The acid stress chaperone HdeB, from the Rhizobium/Agrobacterium group, poses a mixed chemical problem at this site. A strand offers backbone hydrogen bonds, while the surface around it interleaves nonpolar side chains with acidic and basic ones. A partner has to displace water from all of these and offer something in return. The binder here is an 80-residue minibinder.

Target sequence: MHSLTKTFLYGLLIASVVSAMNVTSVLASEEGGNVVFNQMLKCLKLPADAPSAYDFMVVAVIKDGSADFLSINFRTPPSEWEKTAAPLIADAITQCEPYSSISGRTEFAVTRELVEAGSKN

Starting binder: MTEKEMKKEARKIVKEFLKEVKKEQESEDGEPEVAKSFTLGKPGHYLFPRKEADVTEEFEEEAIESVEDMIERMAKEAQQ

Folding the sequences together gives this model.
Amino acid sequence: MHSLTKTFLYGLLIASVVSAMNVTSVLASEEGGNVVFNQMLKCLKLPADAPSAYDFMVVAVIKDGSADFLSINFRTPPSEWEKTAAPLIADAITQCEPYSSISGRTEFAVTRELVEAGSKN
Amino acid sequence: MTEKEMKKEARKIVKEFLKEVKKEQESEDGEPEVAKSFTLGKPGHYLFPRKEADVTEEFEEEAIESVEDMIERMAKEAQQ
């Protein structure tokens, strides 16, 4: 077994690098958000007495598996419960690192319906 | 404030926040749970420090754009 093996390894390396960079950059805004949401849910501990509805708009910028930038955004001024919950959501995202399959900008919502749906496992 | 003005102010705030994150990474006084909050119009926005962030110029621009896009979306929804 001689020169054919070297050709296989060289070709595989080039293709892998190109595919990973392009696919991750394009898909991170939607599929990446689902990955972060579903994974952070395992670490999420919301305060008691949640209101009947809440809506957190989360942006996480992932680099090397870490959420290195987090913003949590509100459509209306947050209630006292939401103010208490926001850092807990940020803590959950951090505690459930790494997010190794994704990188770049991700966005997802945290709502009562989504949390309840994800918790049915 | 107009949407354009809100986006411009948000860019400044995120840039200053990430600069502070880089500085705190050296001092150990950084609080990863201490949020920077700001209000542009009525909606609230919370930024969270990350102690281990690798803040490159590319990363900074991604973070700024993500907040600008969020503000644009929220401003359009407020006009309903």

Every structure and change in binding described here is computed, with nothing measured.

At the start, the binder's second strand pairs with target Leu70, Ile72 and Phe74, and its second helix lies across target Met57, Val61 and Phe69. Each design mutates the reference, meaning the best binder so far, and is compared with it.

## Design 1: positions 44 and 46

What do tryptophan in place of Gly44 and methionine in place of Tyr46 do in the binder's second strand?

Result: Predicted affinity is far higher, and this becomes the reference. Both positions keep their backbone hydrogen bonds. Where glycine has no side chain, tryptophan rests against target Phe74, Pro77 and Pro78, while methionine retains target Phe74 and adds Ala86. Burying more nonpolar surface may help, but neither mutation can be credited alone.

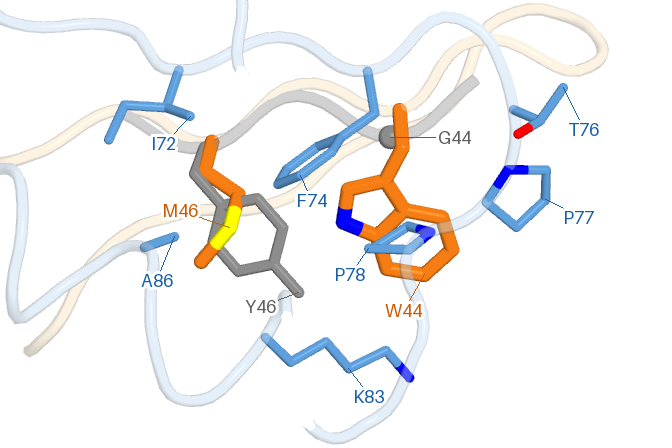
Tryptophan in place of Gly44 and methionine in place of Tyr46 near target Phe74, Pro77, Pro78 and Ala86, with old side chains gray, new ones orange and target residues blue. Each close-up shows one of several predicted models, with close polar atoms joined by dashes; the text goes by what most predictions agree on, which may be fewer bonds.

## Design 2: positions 48 and 73

How does the binder fare with glutamate in place of Phe48 and lysine in place of Arg73?

Result: It is far less likely to bind, by the model, and no reliable bound structure emerges. In the reference, strand residue Phe48 nestles among target Leu70, Ile72, Ala86, Pro87 and Ala90, and helix residue Arg73 pairs with target Glu107. Lysine preserves the positive charge, so a carboxylate in that nonpolar patch is the likelier cause.

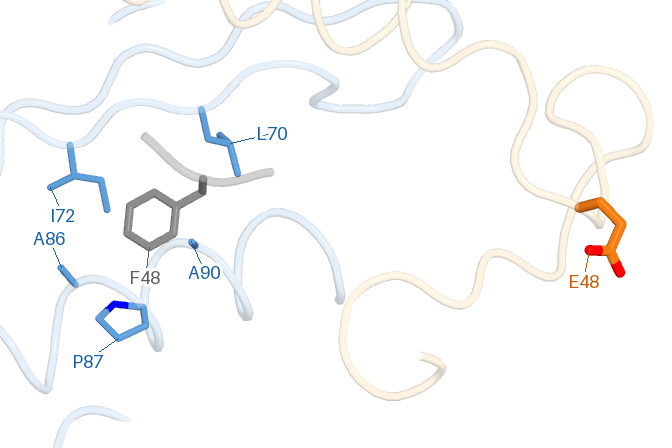
Glutamate in place of Phe48, overlaid on the reference pose, with target Leu70, Ile72, Ala86, Pro87 and Ala90.

## Design 3: positions 43 and 46

What follows from tyrosine in place of Pro43 and proline in place of Met46?

Result: The pair is predicted to be strongly deleterious, leaving the binder's placement uncertain. Loop residue Pro43 only grazes the target, whereas Met46 shares a backbone hydrogen bond with target Ile72. Proline lacks an amide hydrogen and constrains the backbone, so it plausibly disrupts the strand pairing.

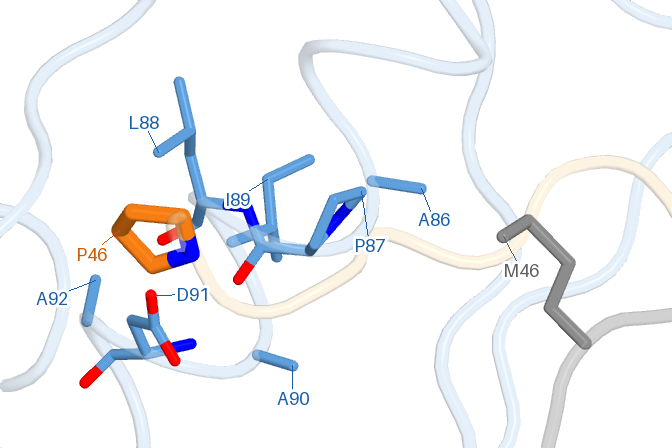
Proline in place of Met46, overlaid on the reference pose, with target residues Ala86 through Ala92.

## Design 4: positions 46 and 63

What about isoleucine in place of Met46, with threonine in place of Ala63 in the second helix?

Result: This design is predicted to bind far worse. Isoleucine keeps the backbone bond but loses target Ala86. Threonine still meets target Phe69, yet other helix residues lose contacts with target Val61, Phe69 and Asn73. Both new side chains branch near the backbone and may shift how the binder sits, though their effects cannot be separated.

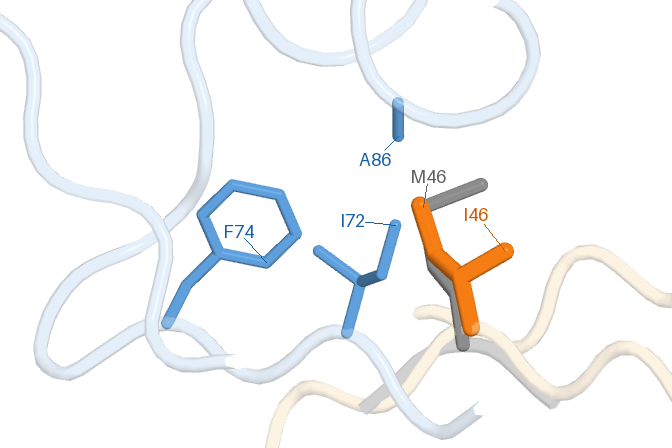
Isoleucine in place of Met46, with target Ile72, Phe74 and Ala86.

## Design 5: position 39

Does glutamine in place of Thr39, in the binder's first strand, change anything?

Result: The mutation is computed to be favorable and joins the reference. Threonine has no lasting target contact, and the longer glutamine just brushes target Pro77. Elsewhere, binder Arg50 gains a salt bridge to target Asp68 and binder Glu62 meets target Arg105, so the benefit may be indirect.

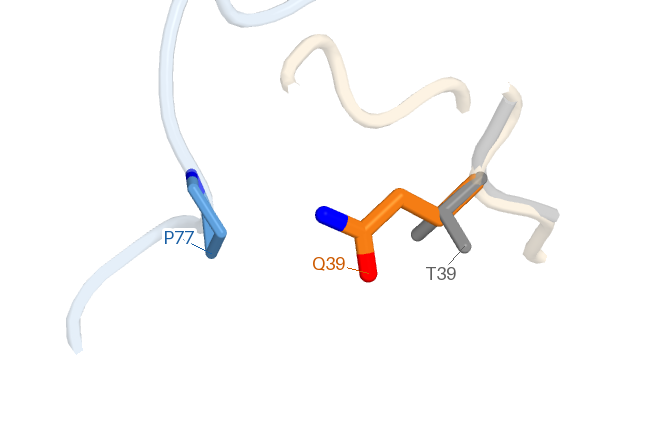
Glutamine in place of Thr39, with target Pro77.

## Design 6: positions 42 and 59

What happens with arginine in place of Lys42 and leucine in place of Phe59?

Result: Predicted affinity is far lower, with no dependable model of the complex. In the reference, loop residue Lys42 touches target Thr76, and helix residue Phe59 lies against target Asp68 and Phe69. Arginine conserves the charge, which suggests, without proving, that losing the aromatic ring is the greater cost.

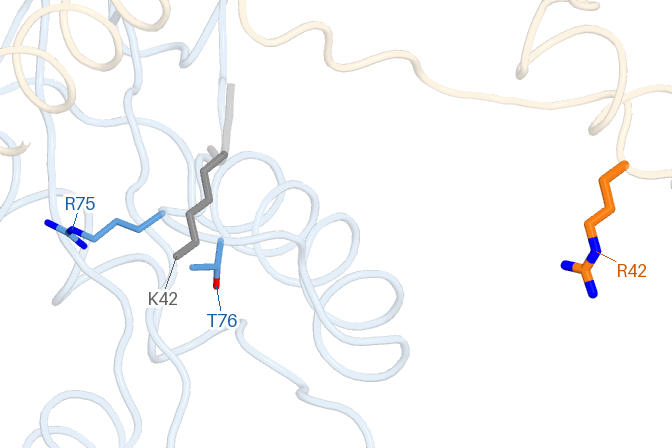
Arginine in place of Lys42, overlaid on the reference pose, with target Arg75 and Thr76.

## Design 7: positions 33 and 70

How do leucine in place of Glu33 and valine in place of Met70 affect the binder?

Result: It is more likely to bind, by the model, and both mutations carry forward. In the helix, valine keeps methionine's contacts with target Met57 and Asn73. First-strand position 33 has no persistent contact before or after. Binder Arg73 now reaches target Met57, perhaps because valine leaves room, and binder Asp54 gains a salt bridge to target Lys63.

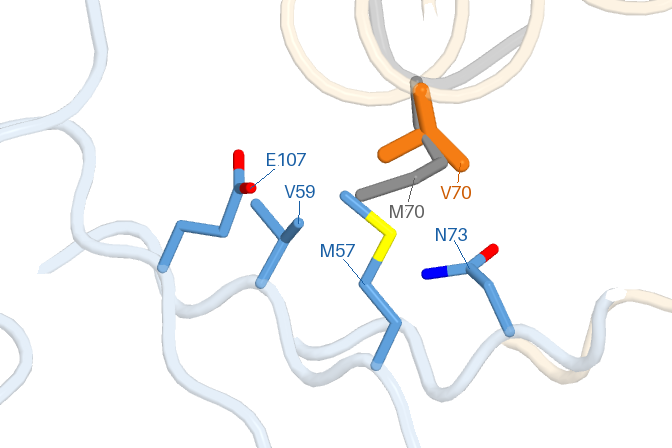
Valine in place of Met70, with target Met57, Val59, Asn73 and Glu107.

## Design 8: positions 46 and 47

What comes of tyrosine in place of Met46 and isoleucine in place of Leu47?

Result: The pair is predicted to be neutral, so the reference stands. Tyrosine covers target Phe74, Lys83 and Ala86 as methionine does. Isoleucine sits closer against target Phe69, but the binder's first helix loses that ring, possibly an even trade.

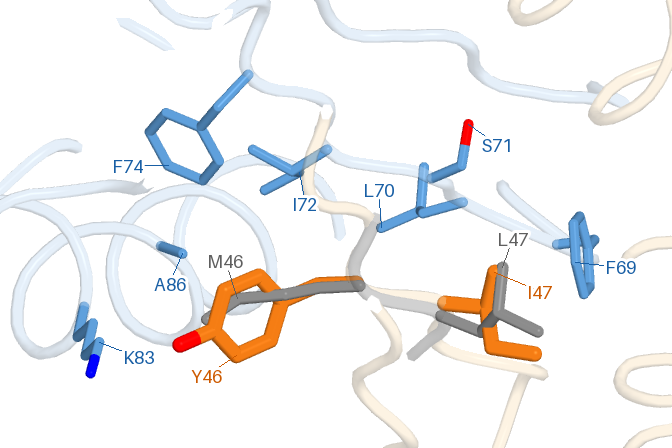
Tyrosine in place of Met46 and isoleucine in place of Leu47, with target Phe69, Phe74, Lys83 and Ala86.

## Design 9: positions 59 and 62

How does the second helix take tyrosine in place of both Phe59 and Glu62?

Result: The change is computed to be unfavorable. Binder Tyr59 gains a hydrogen bond to the backbone of target Asp68 but loses target Val61. Binder Tyr62 gives up glutamate's contacts with target Arg105, and binder Glu65 loses its salt bridge there too. Depriving that arginine of acidic partners may outweigh the new bond.

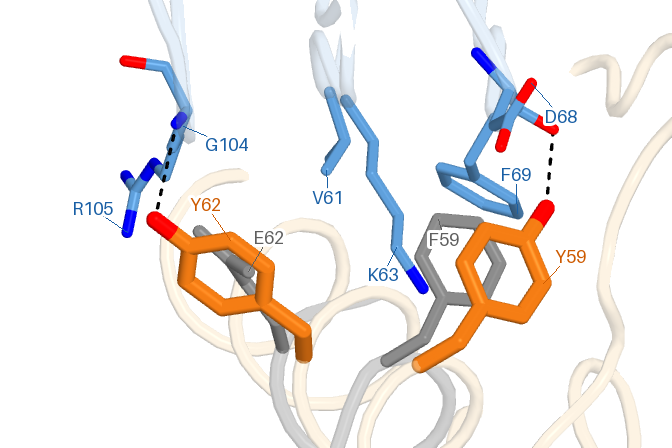
Tyrosine in place of Phe59 and of Glu62, with target Val61, Asp68, Phe69 and Arg105.

## Design 10: positions 43 and 70

What is the effect of phenylalanine in place of Pro43 and alanine in place of Val70?

Result: Predicted affinity is about the same, and neither is kept. Phenylalanine leans on target Arg75, while neighboring binder Lys42 loses target Thr76. Alanine still reaches target Met57 and Asn73, suggesting that position 70 needs little bulk.

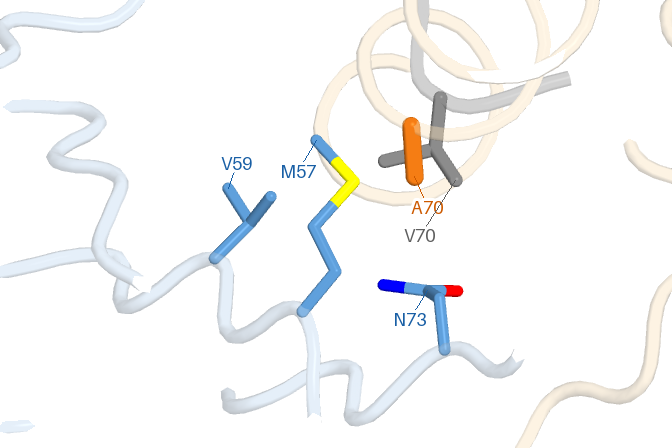
Alanine in place of Val70, with target Met57, Val59 and Asn73.

## Design 11: positions 42 and 63

Where do glutamate in place of Lys42 and methionine in place of Ala63 lead?

Result: The design is about as likely to bind as the reference, by the model, and is set aside. Position 42 touches target Thr76 with either charge, so charge seems unimportant there. Methionine adds target Val61 to its Phe69 contact, perhaps offset by lost first-helix contacts and a lost salt bridge to target Lys63.

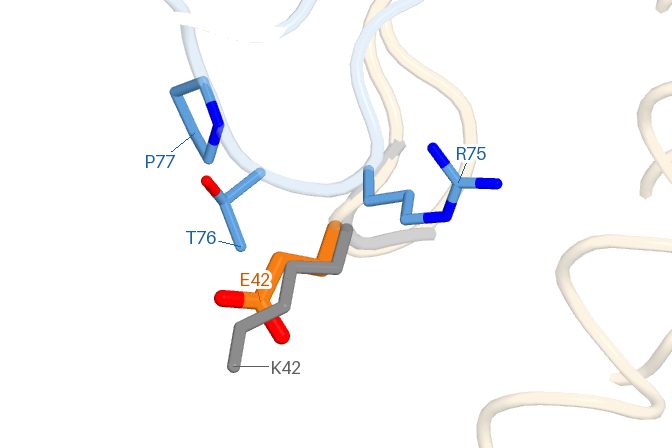
Glutamate in place of Lys42, with target Arg75, Thr76 and Pro77.

## Design 12: positions 43 and 44

What if phenylalanine in place of Pro43 accompanies glycine in place of Trp44?

Result: Together they are predicted to be neutral, and the reference is unchanged. Glycine keeps the backbone bond to target Phe74 but gives up tryptophan's packing, while phenylalanine gains target Arg75. The new contact may compensate, or tryptophan may matter less than Design 1 suggests.

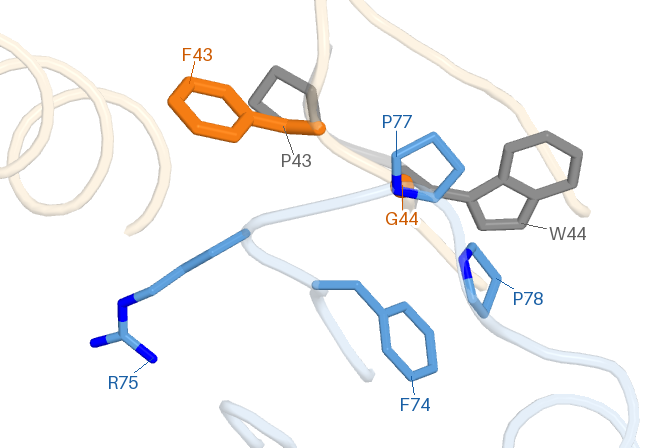
Glycine in place of Trp44 and phenylalanine in place of Pro43, with target Phe74, Arg75, Pro77 and Pro78.

## Design 13: positions 54 and 77

How do arginine in place of Asp54 and tryptophan in place of Glu77 fare?

Result: The binder is predicted to bind worse. Loop position 54 loses its salt bridge to target Lys63, and helix position 77 trades its bridge to target Arg75 for packing against that residue and target Met57. The first helix also leaves target Phe69. The added packing apparently fails to repay these losses.

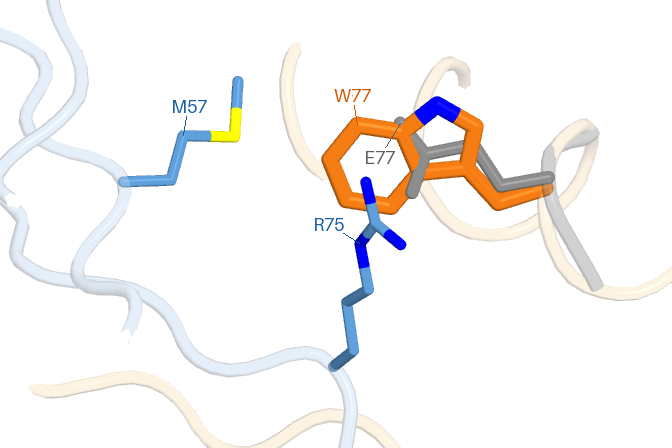
Tryptophan in place of Glu77, with target Met57 and Arg75.

## Design 14: positions 49 and 66

What do valine in place of Pro49 and isoleucine in place of the binder's Ser66 bring?

Result: The pair is predicted to be beneficial and makes the new reference. Unlike proline, valine touches target Phe69 from the strand. From the helix, isoleucine keeps serine's contact with target Arg105 and adds Val59 and Phe69. Although the first helix loses that ring, nonpolar cover from these two positions plausibly explains the gain. Binder Leu33 also reaches target Ala90.

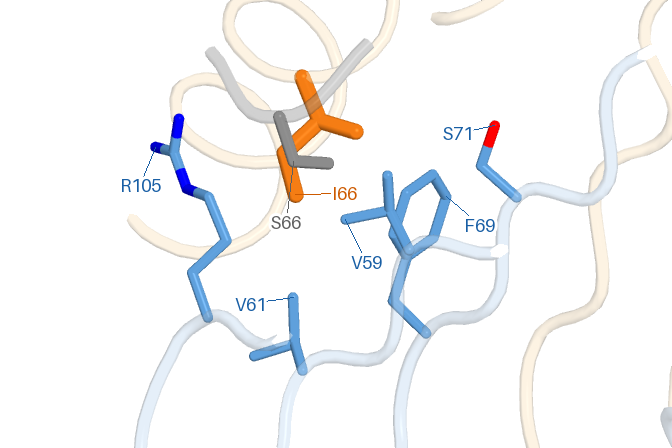
Isoleucine in place of binder Ser66, with target Val59, Phe69 and Arg105.

## Design 15: positions 43 and 66

What changes with phenylalanine in place of Pro43 and valine in place of Ile66?

Result: Predicted affinity holds about level, and the reference stays. Valine preserves the contacts with target Val59, Phe69 and Arg105, so a smaller branched side chain seems sufficient. Phenylalanine again meets target Arg75 without evident benefit.

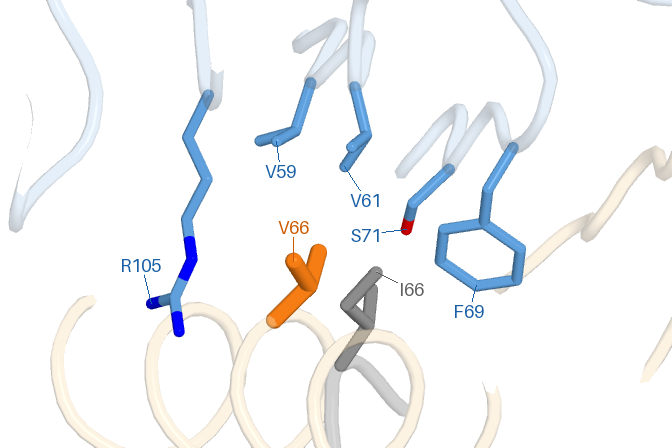
Valine in place of Ile66, with target Val59, Phe69 and Arg105.

## Design 16: positions 46 and 50

How does the pairing strand respond to lysine in place of both Met46 and Arg50?

Result: The change is computed to be neutral and is not retained. Binder Lys46 loses methionine's packing but keeps the backbone bond to target Ile72. Binder Lys50 loses the salt bridge to target Asp68, retaining the backbone bond there and the bridge to target Glu97. Backbone pairing may matter more here than the lost side-chain contacts.

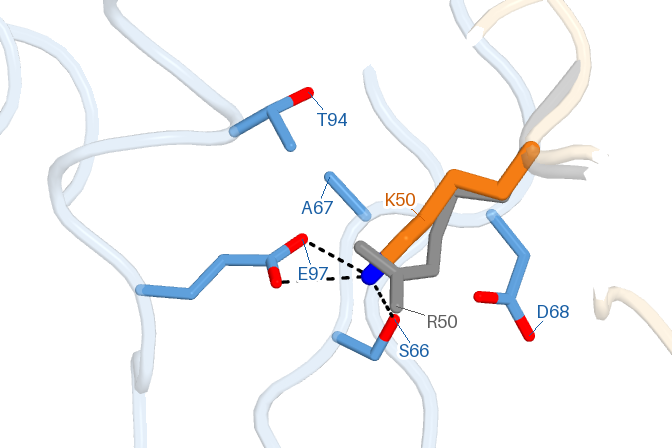
Lysine in place of Arg50, with target Ser66, Ala67, Asp68 and Glu97.

## Design 17: positions 46 and 73

What results from tyrosine in place of Met46 and methionine in place of Arg73?

Result: The design is predicted to bind about as well as the reference, which remains. Tyrosine keeps target Phe74 and Ala86 and exchanges packing against Lys83 for Ile72. Methionine holds target Met57 but cannot form arginine's salt bridge to target Glu107, which therefore appears dispensable.

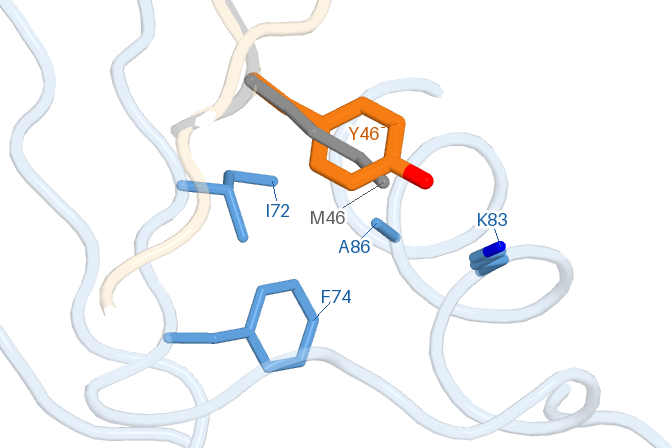
Tyrosine in place of Met46, with target Ile72, Phe74, Lys83 and Ala86.

## Which design comes out ahead?

Design 14 is the best overall, with a confidently modelled interface and far higher predicted affinity than the start. It carries Leu33, Gln39, Trp44, Met46, Val49, Ile66 and Val70.

Final binder: MTEKEMKKEARKIVKEFLKEVKKEQESEDGEPLVAKSFQLGKPWHMLFVRKEADVTEEFEEEAIEIVEDVIERMAKEAQQ

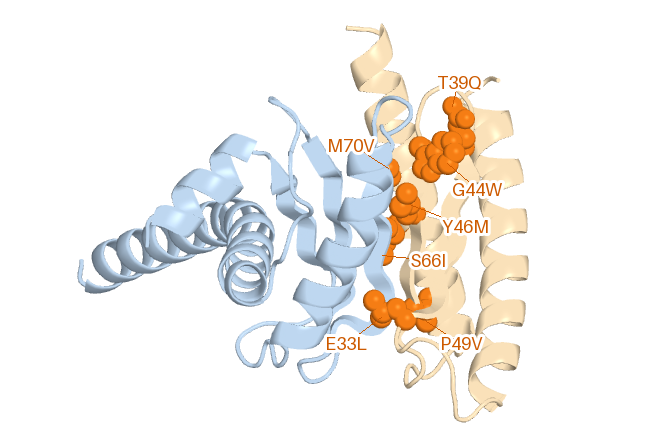
The final complex, with the target pale blue, the binder pale orange and side chains that differ from the start as orange spheres.

## What does this target want from a binder?

Since most mutations come in pairs, preferences at single positions are inferences. The predictions favor a strand whose positions 44, 46, 48 and 50 pair with the backbone of target Phe74, Ile72, Leu70 and Asp68. Phenylalanine suits the nonpolar patch facing position 48, and either arginine or lysine at 50 complements target Glu97. Position 46 accepts methionine, tyrosine or lysine. Binder Trp44 and Met46 bring a large predicted gain together, yet each is replaceable in later designs.

Around target Phe69 and Val59, the predictions favor nonpolar cover: valine at binder position 49, phenylalanine at 59 and isoleucine or valine at 66. A small nonpolar residue suffices at 70. Acidic residues at 54, 62, 65 and 77 suit target Lys63, Arg105 and Arg75.

The changes to avoid, each part of a pair predicted to bind worse, are a charge at 48, proline at 46, isoleucine at 46 with threonine at 63, leucine at 59, and aromatic or basic replacements for the acids at 54, 62 and 77.